The target was the addiction module toxin RelE from Campylobacterales.

Target sequence: MPFKIQYYPEVFEDLEALSDDEFLEVDAYIEKLKVNPFLVSLPLENLGDNLLSECRKIYIANATIRMVIRVKNNEIQIVELIAVGPRAGGIVYDEAYRRLVDSGIGL

Starting nanobody, numbered sequentially like the target: EVQLVESGGGLVQPGGSLRLSCAASGFTISSYFMSWVRQAPGKGLEWVSYIRSKSGRTNYADSVKGRFTISRDNSKNTLYLQMNSLRAEDTASYYCARRDPTTGDSDVWGQGTLVTVSS

Here is the predicted structure of the unmutated complex.
Amino acid sequence: MPFKIQYYPEVFEDLEALSDDEFLEVDAYIEKLKVNPFLVSLPLENLGDNLLSECRKIYIANATIRMVIRVKNNEIQIVELIAVGPRAGGIVYDEAYRRLVDSGIGL
Amino acid sequence: EVQLVESGGGLVQPGGSLRLSCAASGFTISSYFMSWVRQAPGKGLEWVSYIRSKSGRTNYADSVKGRFTISRDNSKNTLYLQMNSLRAEDTASYYCARRDPTTGDSDVWGQGTLVTVSS
Repeated sequence: MPFKIQYYPEVFEDLEALSDDEFLEVDAYIEKLKVNPFLVSLPLENLGDNLLSECRKIYIANATIRMVIRVKNNEIQIVELIAVGPRAGGIVYDEAYRRLVDSGIGL
Repeated sequence: EVQLVESGGGLVQPGGSLRLSCAASGFTISSYFMSWVRQAPGKGLEWVSYIRSKSGRTNYADSVKGRFTISRDNSKNTLYLQMNSLRAEDTASYYCARRDPTTGDSDVWGQGTLVTVSS
């Protein structure tokens, strides 16, 4: 059974900001995520932050861009796309964390 | 009611040109990522091109890059695909599609317009 993809609301603008080649690569990975997210992503390791520790990452554009996802595989199979953006300075992870904190409030 | 209606397909010789149109109703095309997708006889769907919502930046499959141009006219709420230097392998039904901004899937499709490239 394929996974459904759900974007966090801010991801629409994340995708808008990508270069042409970055977007094509992200889009190709989104299709792979529908089949098996565990084959194409890596777990985020111990940052001392429990919210991010449930997430996974995908390297884009020679590791300059990251996709941050969370896989829910309980009653239905969902991949939540949380953030896409520059890895430099941890920007994408800071945004992912903020969005996870806000998700119980802001839909 | 949300609809996409393609037109402009037909029979053309190799090396020829066609312009496909996709008229949208019930939504504003500049608020969505819009795409062209094609299906050759007996084959699966192949993504051709898209145009982003706000920036209007465009992307193309390698098979059509340099020959096809996606564009839009927001005042007419219409998406276009200019196809130049057509080849036999471009023969397909061409569909325009709207991307759902919460899933990335194409949630609205036209019924397609047939392009046949033959001598």

All structures and effects on binding described here came from computation, not experiment.

The first candidate changed binder S to I at position 53 in CDR2, where serine packed against target F12 and hydrogen-bonded to E16. When this mutation was introduced into the starting template, predicted binding weakened. No reliable pose emerged, although losing the hydroxyl may have mattered. The template was retained.

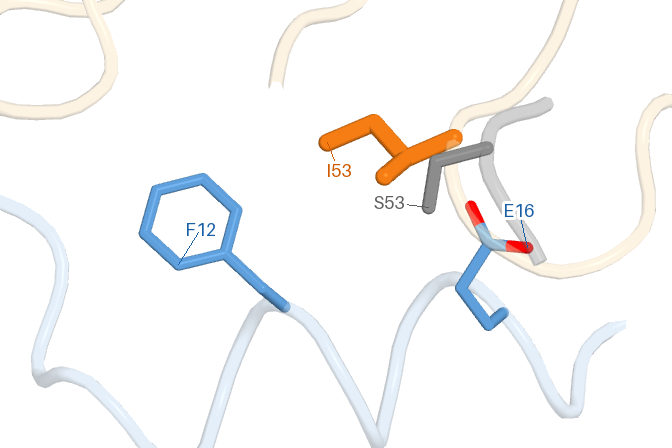
S to I at position 53 beside target F12 and E16, with the old side chain gray, the new one orange and target residues blue. Throughout, dashed lines are the polar contacts of just the one model drawn; the text follows the consensus of the predictions, so the two can differ.

The next candidate combined I to F at position 29, F to Q at 33 and S to A at 53. In CDR1, I29 had no stable target contact, while F33 lay against target F12, L15, E16 and F23. The predicted result was a loss, and the combination was dropped. The pose was uncertain; a polar glutamine plausibly suited this largely hydrophobic patch poorly.

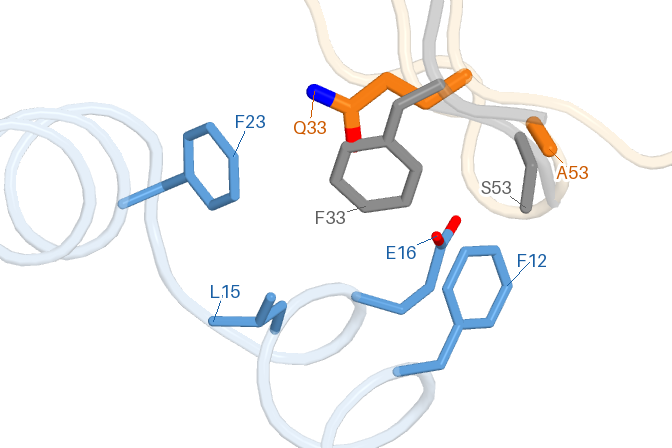
F to Q at position 33 and S to A at 53, overlaid on the earlier pose, with target F12, L15, E16 and F23.

Another candidate replaced the serine facing target F12 and E16, changing S to Y at position 53. With this mutation, modelled binding held steady, so the template stayed. Tyrosine packed against both residues and hydrogen-bonded to target E13, perhaps compensating for the serine's bond.

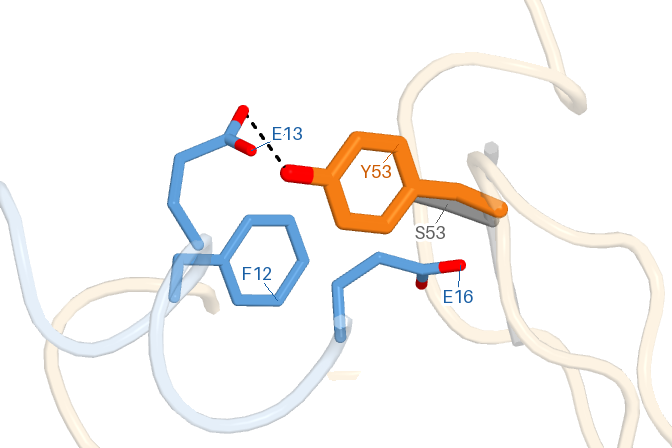
S to Y at position 53, with target F12, E13 and E16.

N to R at position 59 altered a CDR2 residue that bonded to the target D20 backbone and contacted D20 and L24. The prediction was worse, and the mutation was discarded. Without a dependable pose the cause remained unclear, but a positive charge near this aspartate was evidently not sufficient.

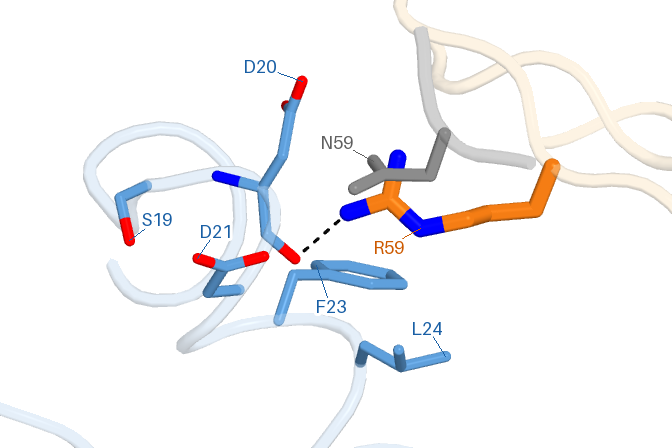
N to R at position 59, with target D20, F23 and L24.

P to R at position 101 replaced a CDR3 proline resting on target F12. When it was introduced, predicted binding improved greatly, and this candidate became the template. Arginine also packed on F12, while binder D105 no longer sat near the like-charged target E31. Added positive charge may have suited the acidic surface, although arginine formed no salt bridge.

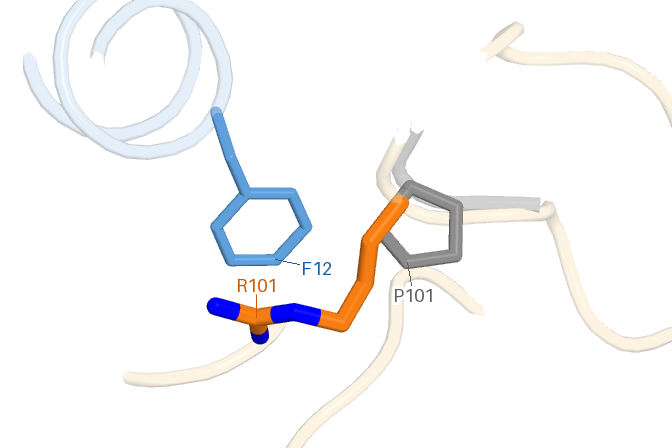
P to R at position 101, with target F12.

T to I at position 58 was paired with T to I at 103. The former threonine grazed target D20, and the latter grazed the I5–Y7 strand. The computed result was a large loss, and neither was kept. No credible pose was obtained, and such slight contacts did not explain the effect.

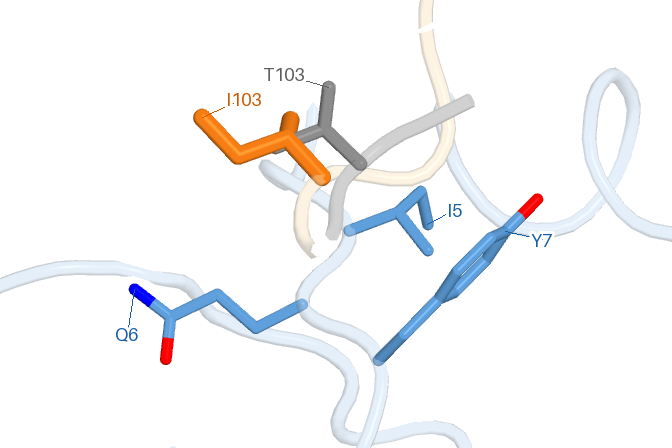
T to I at position 103, with target I5, Q6 and Y7.

S to I at position 53 was tested on the R101 template, where serine touched target F12 and bonded to E16 through its backbone. Here, the model gave much looser binding, and the template stood. The pose was again unresolved. Because the side-chain bond to E16 was already absent, its loss could not explain this result.

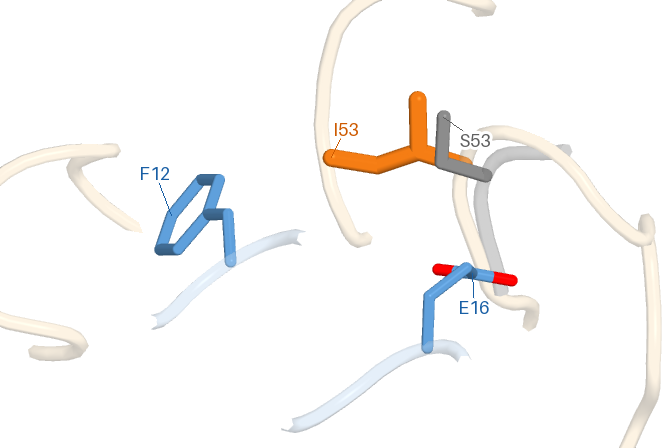
S to I at position 53, with target F12 and E16.

S to A at position 53 was combined with R to P at 101, both at sites touching target F12. The computed verdict was worse, and the pair was rejected. Both replacements still contacted F12, and alanine kept the backbone bond to E16. Removing the previously beneficial arginine was the likelier cause, though it was not isolated.

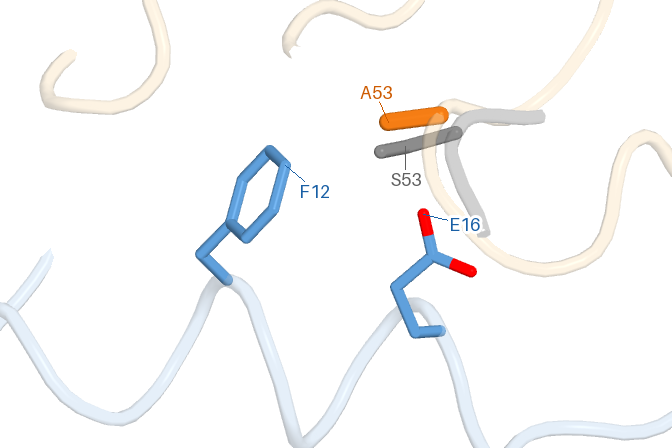
S to A at position 53, with target F12 and E16.

F to W at position 33 accompanied S to H at 55. Phenylalanine contacted target F12, L15, E16 and F23, while the CDR2 serine hydrogen-bonded to E16. When both were introduced, predicted binding improved, and both entered the template. Tryptophan covered F12, L15 and F23, reached Y7 and hydrogen-bonded to E16, which histidine only brushed. The larger ring and its NH donor offered a plausible explanation, but neither mutation was tested alone.

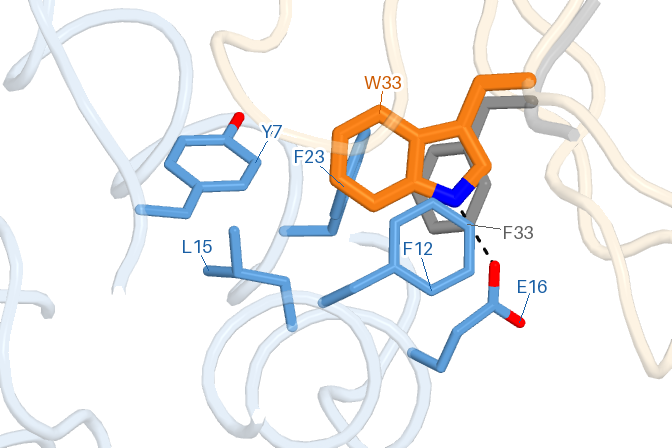
F to W at position 33, with target Y7, F12, L15, E16 and F23.

D to S at position 100 changed a CDR3 residue without persistent target contact. The modelled result was a loss, so aspartate remained. Serine scarcely touched target Y7, while binder W33 lost Y7 and N59 lost its bond to the D20 backbone. Despite some new contacts elsewhere, this suggested an unfavorable indirect shift.

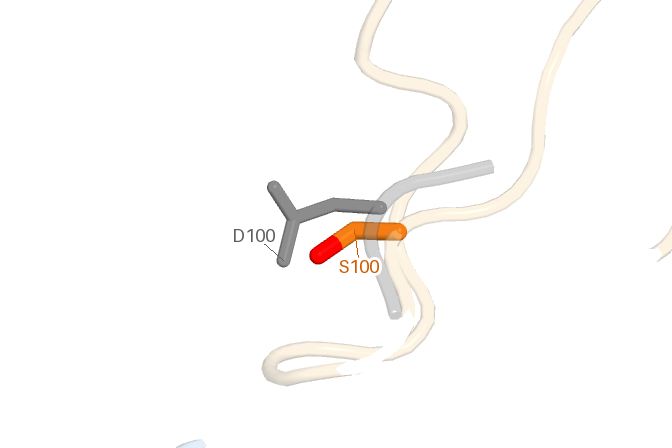
D to S at position 100, with no target residue near enough to draw.

Y to W at position 50 enlarged a CDR2 residue that packed on target F23 and hydrogen-bonded to D27. With it, predicted binding stayed about level, and the template was unchanged. The new ring contacted target L24 while framework W47 lost that contact, apparently redistributing the packing without adding to it.

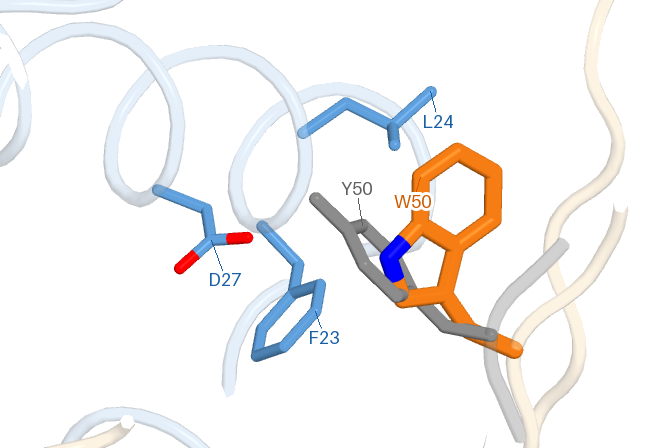
Y to W at position 50, with target F23, L24 and D27.

The next candidate carried W to M at position 33, S to A at 53 and R to P at 101. All the original residues touched target F12, with tryptophan also spanning Y7, L15 and F23. The prediction was far worse, and none was adopted. Methionine retained only F23 and lacked the bond to E16. Reduced coverage probably compounded the loss of arginine.

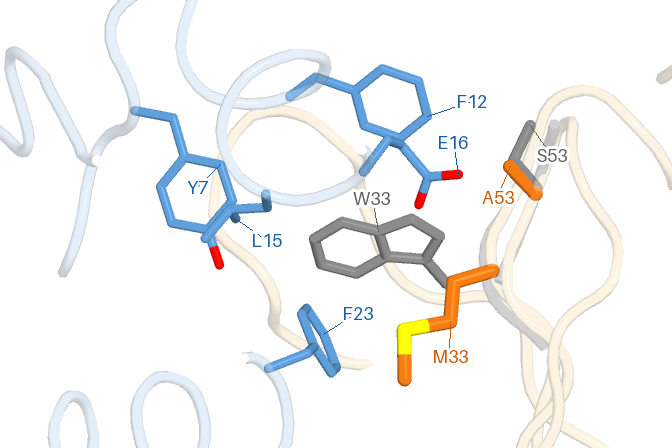
W to M at position 33 and S to A at 53, with target Y7, F12, L15, E16 and F23.

W to Y at position 33, on the same patch, was paired with R to L at 57, where the CDR2 arginine formed a salt bridge with target D20. When these were introduced, predicted binding weakened sharply, and both were dropped. Tyrosine kept F12, F23 and the E16 bond but missed Y7 and L15; leucine merely packed against D20. The smaller ring, the lost charge or both could have been responsible.

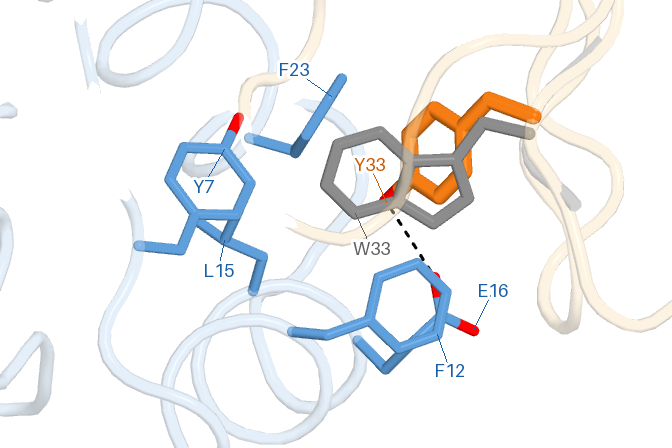
W to Y at position 33, with target Y7, F12, L15, E16 and F23.

Y to L at position 50, S to I at 53 and D to S at 100 were then combined. Tyrosine had engaged target F23 and D27, serine had engaged F12 and E16, and aspartate had no steady partner. The predicted result was a gain, and all were carried forward. Leucine kept F23, isoleucine kept F12 and the backbone bond to E16, and S100 skimmed Y7. Binder R57 moved its salt bridge from D20 to E16 and also bonded to that residue's backbone. This rearrangement may have helped. Since I53 and S100 had each been unfavorable alone, their effects appeared to depend on context.

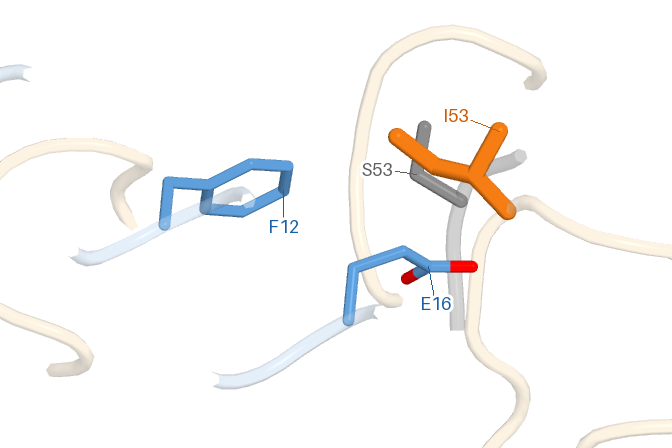
S to I at position 53, with target F12 and E16.

N to F at position 59 was joined by R to I at 101. Asparagine bonded to the target D20 backbone and touched L24, and arginine lay on F12. With this pair, modelled binding loosened, and the template was kept. Phenylalanine packed on D20, F23 and L24, and isoleucine on F12. The added hydrophobic surface apparently did not offset the lost hydrogen bond and charge.

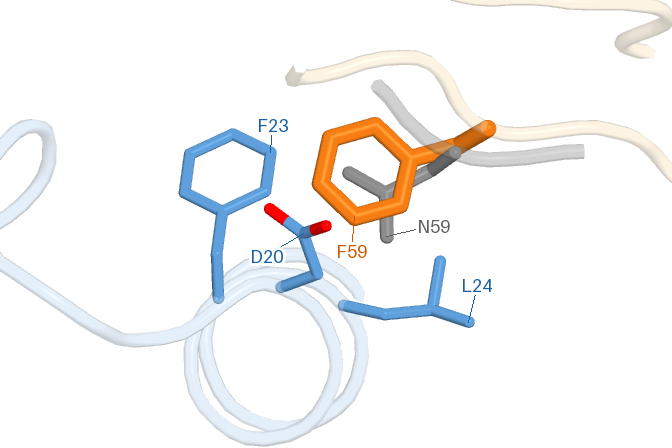
N to F at position 59, with target D20, F23 and L24.

D to Y at position 105 replaced a CDR3 aspartate that formed a salt bridge with target K34. The prediction showed essentially no difference, and the mutation was not adopted. Tyrosine packed against K34 and I5 and bonded to the I5 backbone, seemingly an even trade for the ion pair.

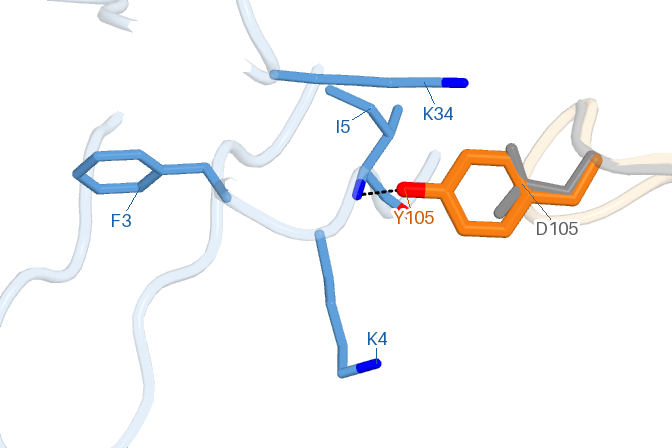
D to Y at position 105, with target I5 and K34.

I to N at position 53, N to H at 59 and T to Y at 102 were tested together. These sites contacted target F12 and E16, D20 and L24, and Q6 and Y7, respectively. When the mutations were introduced, predicted binding weakened, and the template remained. N53 kept only F12, H59 packed on D20, F23 and L24 without the D20 bond, and Y102 kept its backbone pairing with Y7 but lost Q6. Forfeited hydrogen bonds were a plausible shared cause.

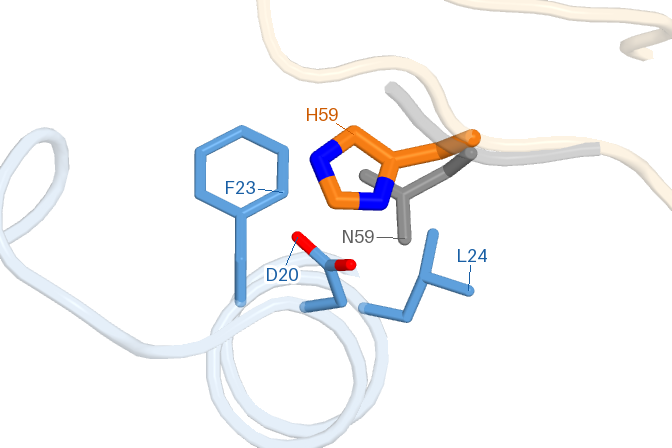
N to H at position 59, with target D20, F23 and L24.

R to Y at position 52 replaced a CDR2 arginine that bonded to the backbones of target L15, E16, L18 and S19 and formed a salt bridge with D20. The computed result was a loss, so arginine was retained. Tyrosine preserved packing on E16 and F23 and hydrogen-bonded to D20, but its hydroxyl probably could not replace a charged group donating to the carbonyls at a helix end.

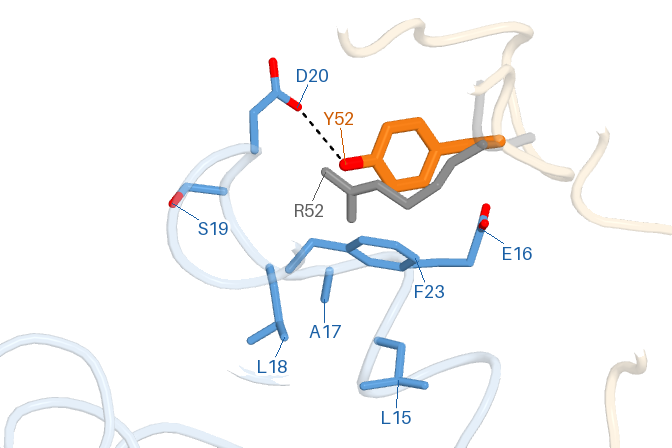
R to Y at position 52, with target L15, E16, L18, S19, D20 and F23.

The best design carried W33, L50, I53, H55, S100 and R101. It had a confidently modelled interface and was predicted to bind far better than the starting nanobody.

Final sequence: EVQLVESGGGLVQPGGSLRLSCAASGFTISSYWMSWVRQAPGKGLEWVSLIRIKHGRTNYADSVKGRFTISRDNSKNTLYLQMNSLRAEDTASYYCARRSRTTGDSDVWGQGTLVTVSS

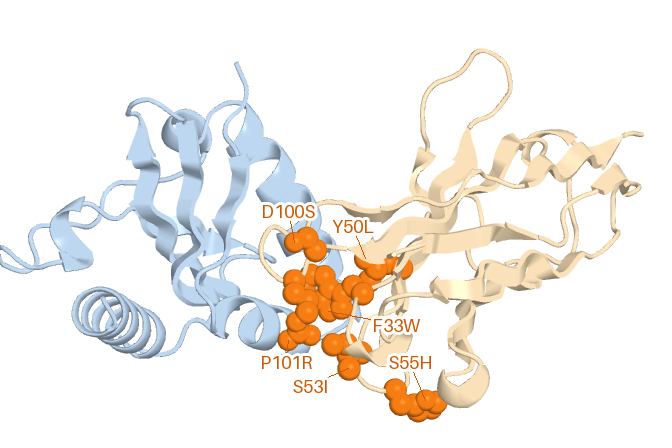
The final complex, with the target pale blue, the binder pale orange and side chains that differ from the start as orange spheres.

Overall, the predictions favored a binder that covered the target's hydrophobic patch and brought positive charge to the acidic surface around it. At binder position 33 they favored tryptophan, spanning target Y7, F12, L15 and F23 while bonding to E16. Arginine was preferred at 101 against F12 and at 52 against the L15–D20 segment, with R57 and R99 pairing with target E16 and D27. Small polar residues at 59 and 102 supplied hydrogen bonds to target D20 and the Q6–Y7 strand. Position 50 accommodated different hydrophobic side chains near F23 and L24, position 105 accepted aspartate or tyrosine, and choices at 53 and 100 depended on the other mutations present. The predictions argued against smaller side chains at 33, removing the arginines at 52, 57 or 101, and bulkier residues at 58, 59, 102 or 103, although much of that evidence came from combined mutations.